A minibinder against a Sphingorhabdus peptidoglycan endopeptidase

The binder covers a patch of this Sphingorhabdus peptidoglycan endopeptidase where strands and a helical segment meet proline-rich loops. Much of the patch is nonpolar, with some polar side chains and accessible backbone.

Target: MQIRITPAVTRQQAKVAQTALDLLGVPFLLHGRSADAGLDCVGLAGLCLSAAGEDAAVPTDYRLRGQHSVRACAYFDERHFSRVSDGSVVAGDILLLEPGVRQIHLAVMTPKGAVHAHLGLGRVVATPLPLPWPTIAQWRLIGD

Starting binder, 87 residues: MSKEEKKKLFKYYVDMFELQMLMFPLDLENNKRQLKDYLEEVKENGESEEEVIEYLEKLRKHVVNYLKAFKKQTAELLEKMIEVLKQ

Co-folded model of the target and the binder:
Amino acid sequence: MQIRITPAVTRQQAKVAQTALDLLGVPFLLHGRSADAGLDCVGLAGLCLSAAGEDAAVPTDYRLRGQHSVRACAYFDERHFSRVSDGSVVAGDILLLEPGVRQIHLAVMTPKGAVHAHLGLGRVVATPLPLPWPTIAQWRLIGD
Amino acid sequence: MSKEEKKKLFKYYVDMFELQMLMFPLDLENNKRQLKDYLEEVKENGESEEEVIEYLEKLRKHVVNYLKAFKKQTAELLEKMIEVLKQ
């Protein structure tokens, strides 16, 4: 089944998606939080959310053990997001993925695909859906 | 679709196919590194054999699912290239 990405409905959703597209090609940097220095997946998500008026960082660590997905879910669940579970994908949606056992990854949905900071490639890329990693959760910004 | 739009769309799918081919070995190396790092962590923290077996079963499932997704996405990109040429 092919997953279509629906255009953003709100200005905030559009801002999240457009910021992600503007960051394509930014170098990967572990713990990177700015376009100038480089980004990891948390930094990418943080910049996109900050541009839309939300608080910046998801407080996660890249560790082999622990409850990183629980911490990420708590962050989004405590803010102006709603969980998406109906199979729809709207530009601006944030996907929490599991690229390895007990590891997390974050991607921002855009009309060009899933934008994410890829460690192996060393940069922010856009990848067609579906991504090859399981989806743990999906959030949509509730906004005006 | 104009000839120019058709050419751009075809090039887009070719680029996506090439991206997938670049990502594949890097993603597999990440899985290999994950196992190595986990086993070093076990050596230092002393997890039970049952915990290690559970991790390995999850890793096996993860790698198998990755390979299935890669196969499907690769085939779909080639199909889209063909569809563009038939338009």

All structures and outcomes here are computed predictions, with no measured affinities behind them.

The binder's first helix lays M16, L19, M23 and L26 across target P128, V125, H118 and L121, while its D27 hydrogen-bonds to H118. The second helix covers target V101, P132 and W133. Binder E41 and E47 both form salt bridges with target R65. This design is the first running best, and each variant is built on and compared with the running best of the moment.

L19F/N45Q is predicted to impair binding severely. Binder L19 rests on target V125, whereas N45 only grazes target R65. The variant cannot be placed reliably; crowding by the phenylalanine ring is plausible, but neither mutation is tested alone.

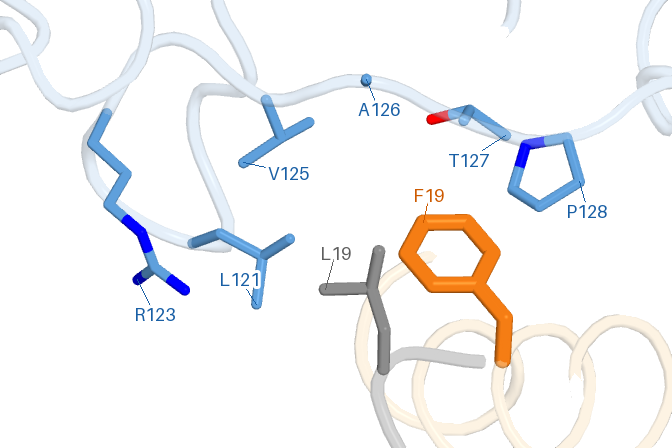
L19F near target V125, with the old side chain gray, the new one orange and target residues blue. The close-ups each come from a single predicted structure, whose polar contacts are dashed; only those that persist from model to model count as bonds in the text.

E47K/Y55P/K72R/Q73L underperforms in silico. No dependable complex emerges, but two liabilities suggest themselves: lysine reverses a charge paired with target R65, and proline replaces a tyrosine lying against target V101, perhaps distorting the second helix too.

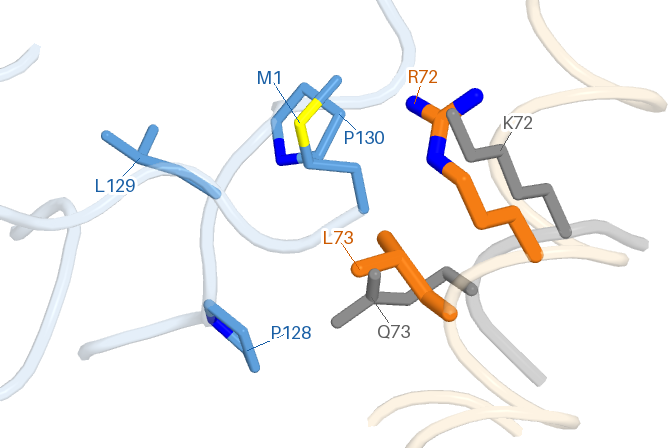
Q73L and K72R beside target M1, P128, L129 and P130.

E41K/E47Y is predicted to be strongly deleterious. Both acidic partners of target R65 disappear, and one becomes positive. Lost charge complementarity is a likely cause, although the variant's docking is too uncertain to show it.

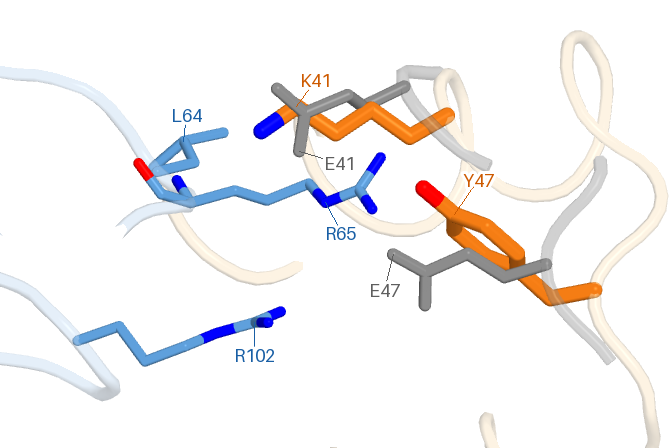
E41K/E47Y laid onto the earlier design's pose, near target R65 and R102.

M23Q is predicted to be neutral. Glutamine keeps methionine's packing against target H118 and L121 and adds a hydrogen bond to target T127. That bond may only repay the cost of taking an amide out of water.

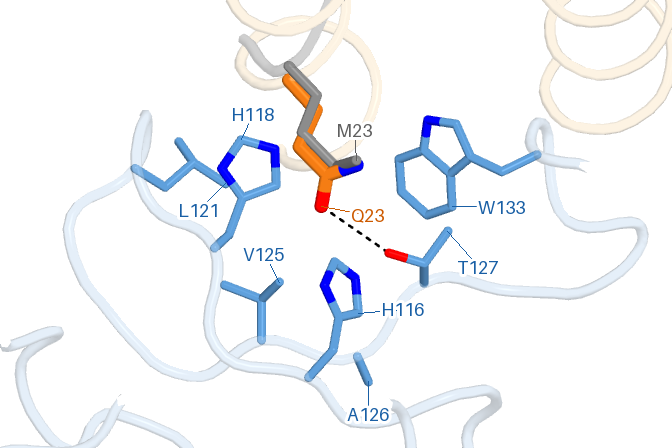
M23Q among target H118, L121 and T127.

M23F underperforms badly in silico. The model no longer settles on a binding mode, which suggests that a rigid phenyl ring cannot fit against target H118 and L121 as flexible methionine or glutamine does.

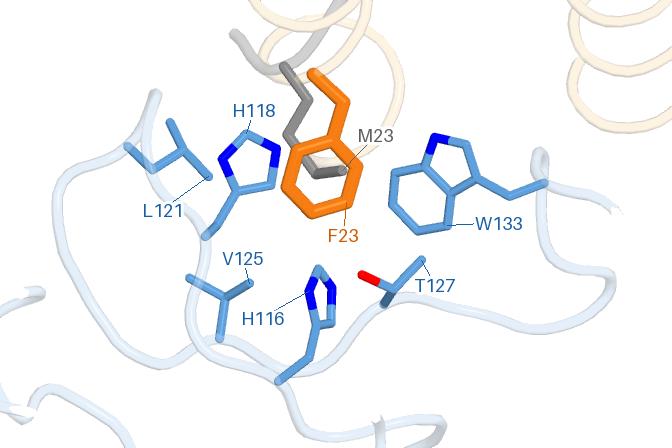
M23F with target H118, L121 and W133.

E47D leaves predicted binding about the same. The shorter acid in the binder's loop loses its salt bridge to target R65, so this bridge appears dispensable, and its loss alone probably does not explain the earlier setbacks.

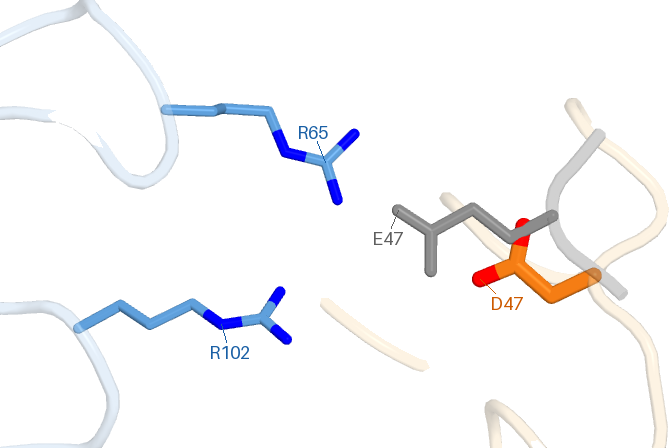
E47D near target R65 and R102.

For M23Q/D27V, the prediction is a large loss of binding. There is no trustworthy pose, but M23Q alone is neutral, which points to D27V. Valine cannot hydrogen-bond to target H118 through its side chain, and its branched shape may also fit poorly.

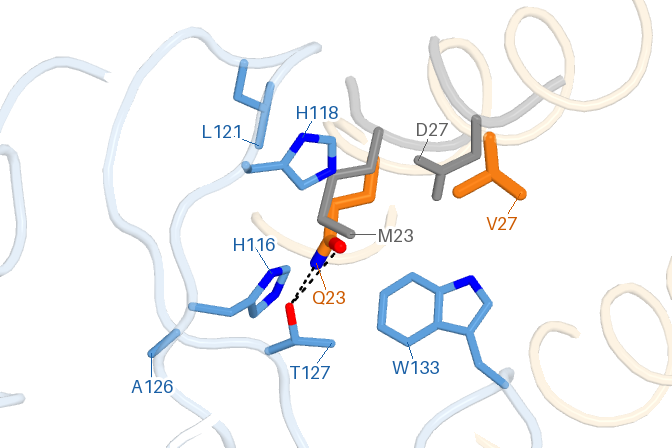
M23Q/D27V beside target H118, T127 and W133.

K80Y makes no appreciable difference in silico. Near the binder's C-terminus, tyrosine still touches target Q2 but loses lysine's hydrogen bond to it, a bond that seems to matter little.

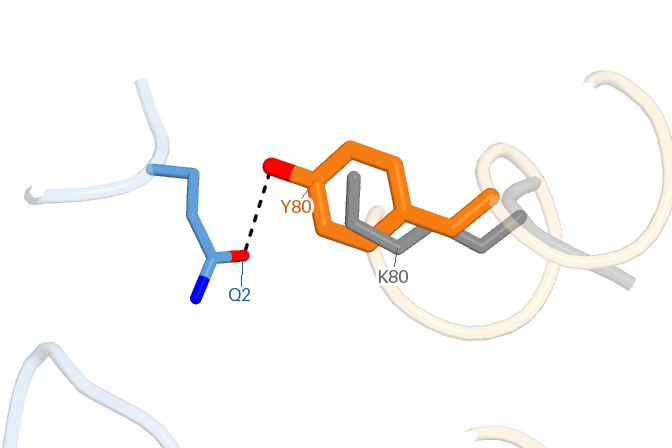
K80Y next to target Q2.

D27N is predicted to be neutral. Asparagine preserves the hydrogen bond to target H118 and also touches target W133. Set beside the valine result, this suggests that position 27 needs hydrogen bonding more than charge.

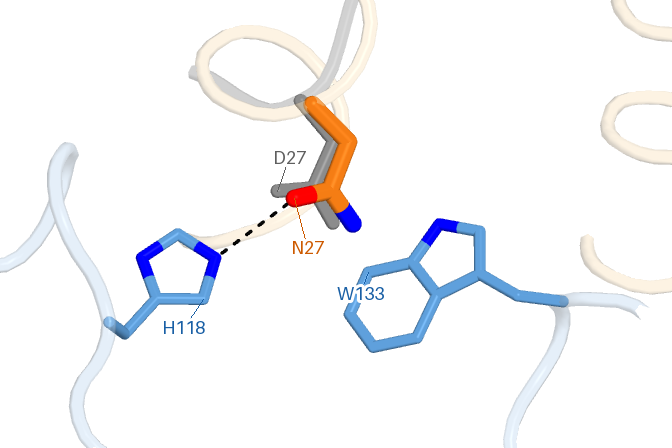
D27N with target H118 and W133.

N31Y outperforms the starting design in silico and becomes the running best. On the first helix, asparagine scarcely reaches target P99, whereas the longer tyrosine hydrogen-bonds to its backbone. Binder H62 gives up its own bond there and now lies against target E98 and V101. Tyrosine's reach probably anchors this target loop better.

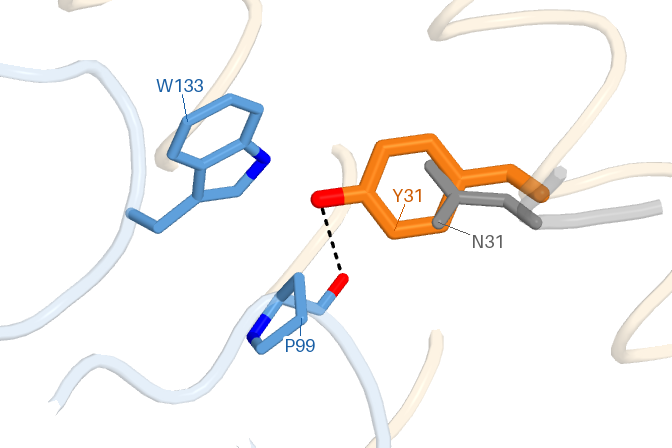
N31Y beside target P99 and W133.

M23Q, now alongside Y31, is predicted to impair binding. Here methionine contacts target H118, L121 and T127, while glutamine keeps only L121 and makes no hydrogen bond. The same mutation apparently loses packing without compensation in this setting.

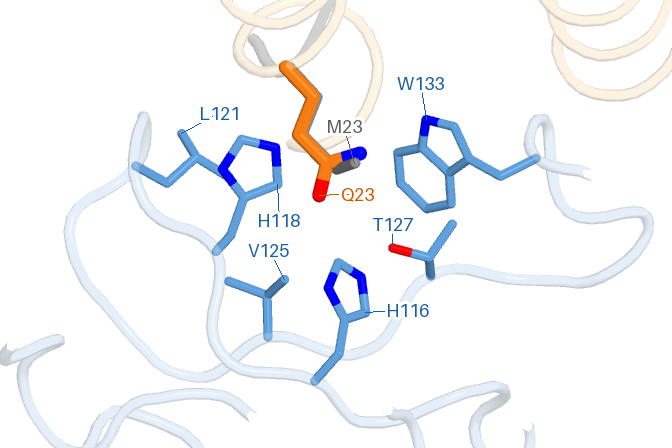
M23Q near target H118, L121 and T127.

M23Y/K58R underperforms in silico. Tyrosine hydrogen-bonds to target T127 and the backbone of A126, but binder L19 comes off target V125 and binder Y66 off target W133. The new arginine also sits near the like charge of target R102. Either lost packing or repulsion could outweigh the added bonds.

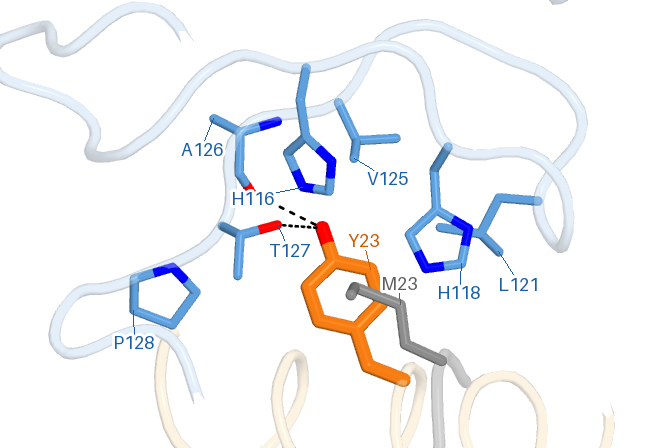
M23Y among target H118, V125, A126 and T127.

With L26I, predicted binding is essentially unchanged. Isoleucine covers target G120 and L121 as leucine does, so either aliphatic shape seems acceptable. The running best keeps leucine.

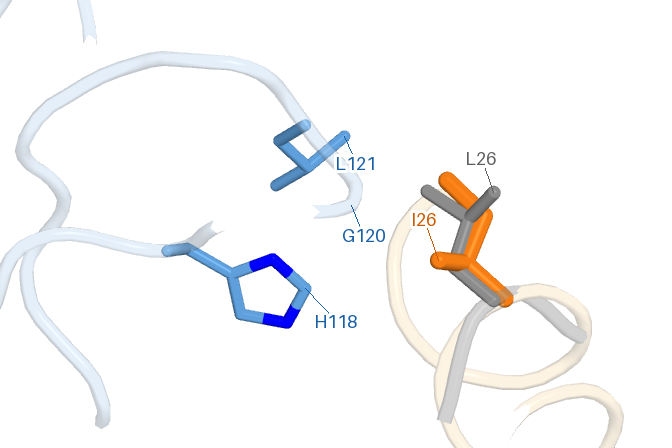
L26I against target G120 and L121.

M21H/L22E/Q34N/Q73T is predicted to improve binding, and all four mutations are carried forward. Binder L22 only brushes target L121; glutamate packs against it and forms a salt bridge with target R123. Position 34 trades a hydrogen bond to target Q103 for one to the target's V101 backbone, and binder N30 takes over Q103. Binder H21 has no lasting contact and T73 only marginal ones. Positions 22 and 34 offer plausible explanations, but no mutation is isolated.

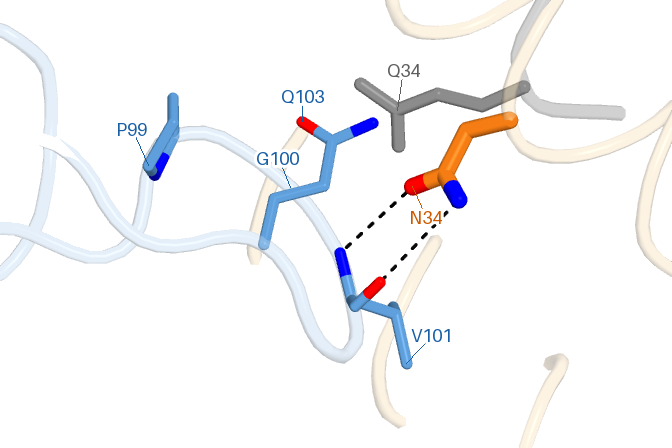
Q34N beside target P99, G100, V101 and Q103.

K72S is neutral in silico and is not kept. This second-helix lysine hardly meets target M1, and serine makes no persistent contact, so there seems little to lose.

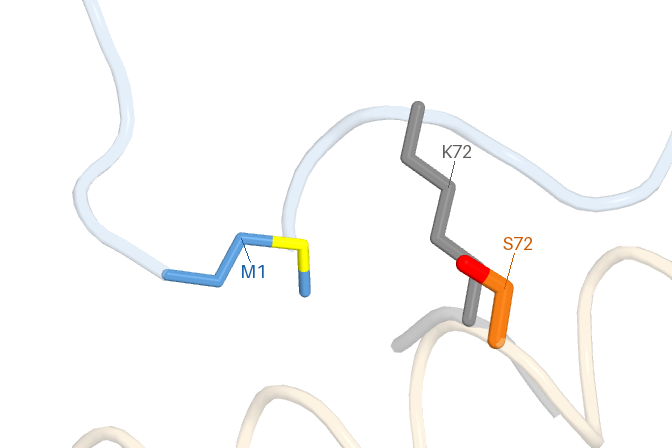
K72S near target M1.

L19A/D37I/L59R/E76D is predicted to be deleterious. Each mutation costs something: alanine no longer reaches target V125, isoleucine drops a salt bridge to target R65, arginine loosens the contact with target V101, and aspartate loses a hydrogen bond to the target's M1 backbone. Their shares of the damage cannot be separated.

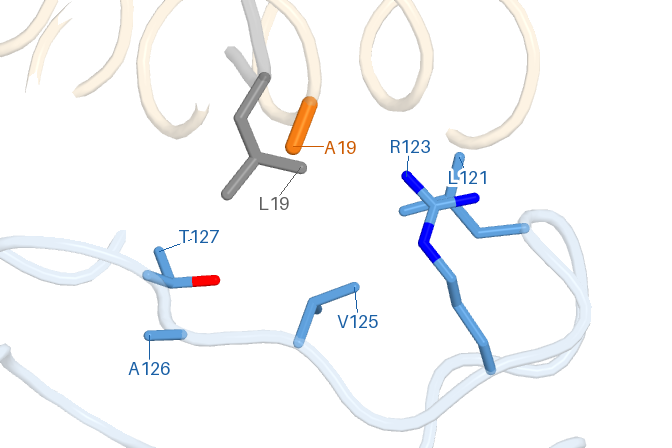
L19A with target L121, R123 and V125.

M23Q/K72I is predicted to be beneficial and becomes the running best. Glutamine gives up methionine's contact with target W133 but holds target H118 and L121 and again hydrogen-bonds to T127. Isoleucine settles on target P130, and nearby binder A69 and T73 gain contacts with target P130 and P128, respectively. A nonpolar side chain suits a proline ring, and M23Q alone has not helped before, but this background is new and the gain belongs to the pair.

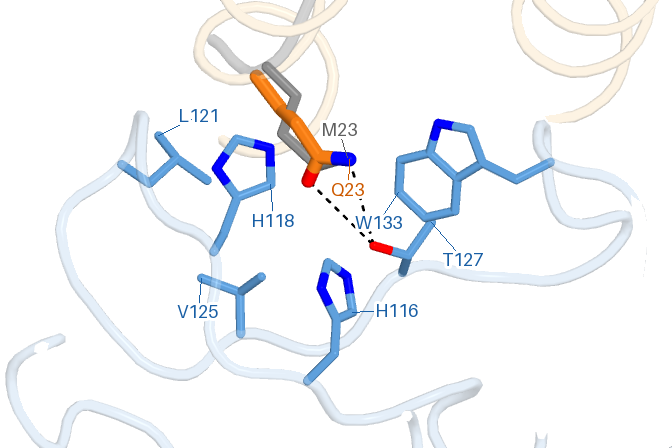
M23Q among target H118, L121, T127 and W133.

L19M/Q20E/Y55D/N65V underperforms by a wide margin in silico. Methionine loses leucine's hold on target V125, and binder K58 and H62 come away from target V101. Binder E20 still meets target P128, V65 remains peripheral, and D55 even gains a salt bridge to target R102. Lost packing may be responsible, though the contacts do not clearly explain so large a drop.

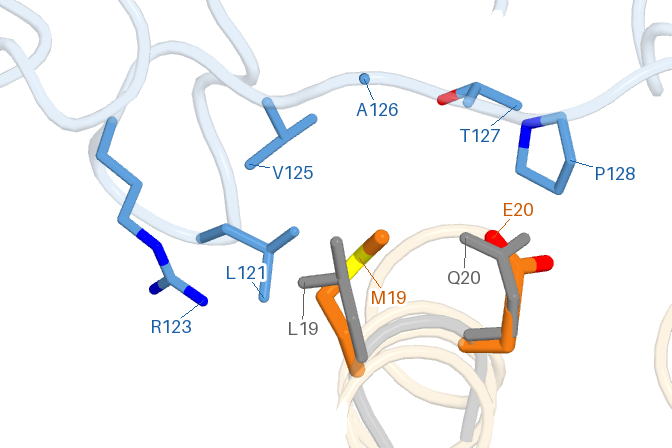
L19M and Q20E near target R123, V125 and P128.

The best design overall is therefore the starting binder with M21H/L22E/M23Q/N31Y/Q34N/K72I/Q73T. It far outperforms the start in silico, and its interface is modelled with confidence.

Final binder: MSKEEKKKLFKYYVDMFELQHEQFPLDLENYKRNLKDYLEEVKENGESEEEVIEYLEKLRKHVVNYLKAFKITTAELLEKMIEVLKQ

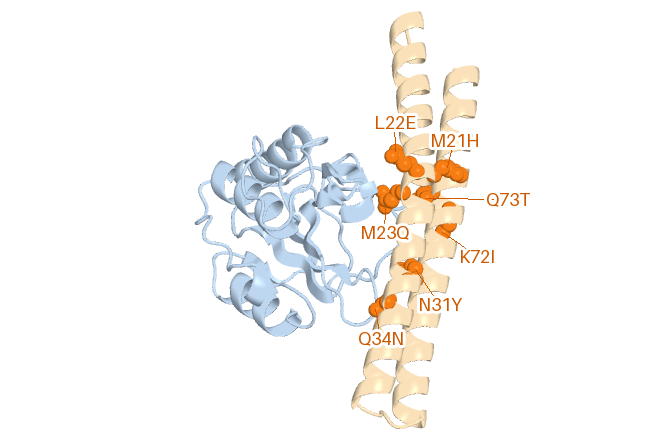
The final complex, with the target pale blue, the binder pale orange and side chains that differ from the start as orange spheres.

The predictions favor a first helix with nonpolar side chains at 16, 19 and 26, covering target P128, V125 and L121. Leucine is the safest choice at 19, since every variant replacing it fares worse, though always with other mutations present. Position 23 suits flexible methionine, or glutamine where it can reach target T127. Around this core, the favored pattern is aspartate or asparagine at 27 for target H118 and tyrosine at 31 for the target's P99 backbone. Glutamate at 22 facing target R123 and asparagine at 34 are supported as part of a group.

On the second helix, the favored design keeps Y55, K58, L59 and H62 around target V101, and sets Y66, A69, I72 and T73 along the target's proline-rich loop. The predictions argue against aromatic rings at 23, valine at 27 and, less directly, proline within the helix or lysines replacing the acids near target R65. They also caution against gaining a hydrogen bond or salt bridge at the expense of the packing on target V125 and V101.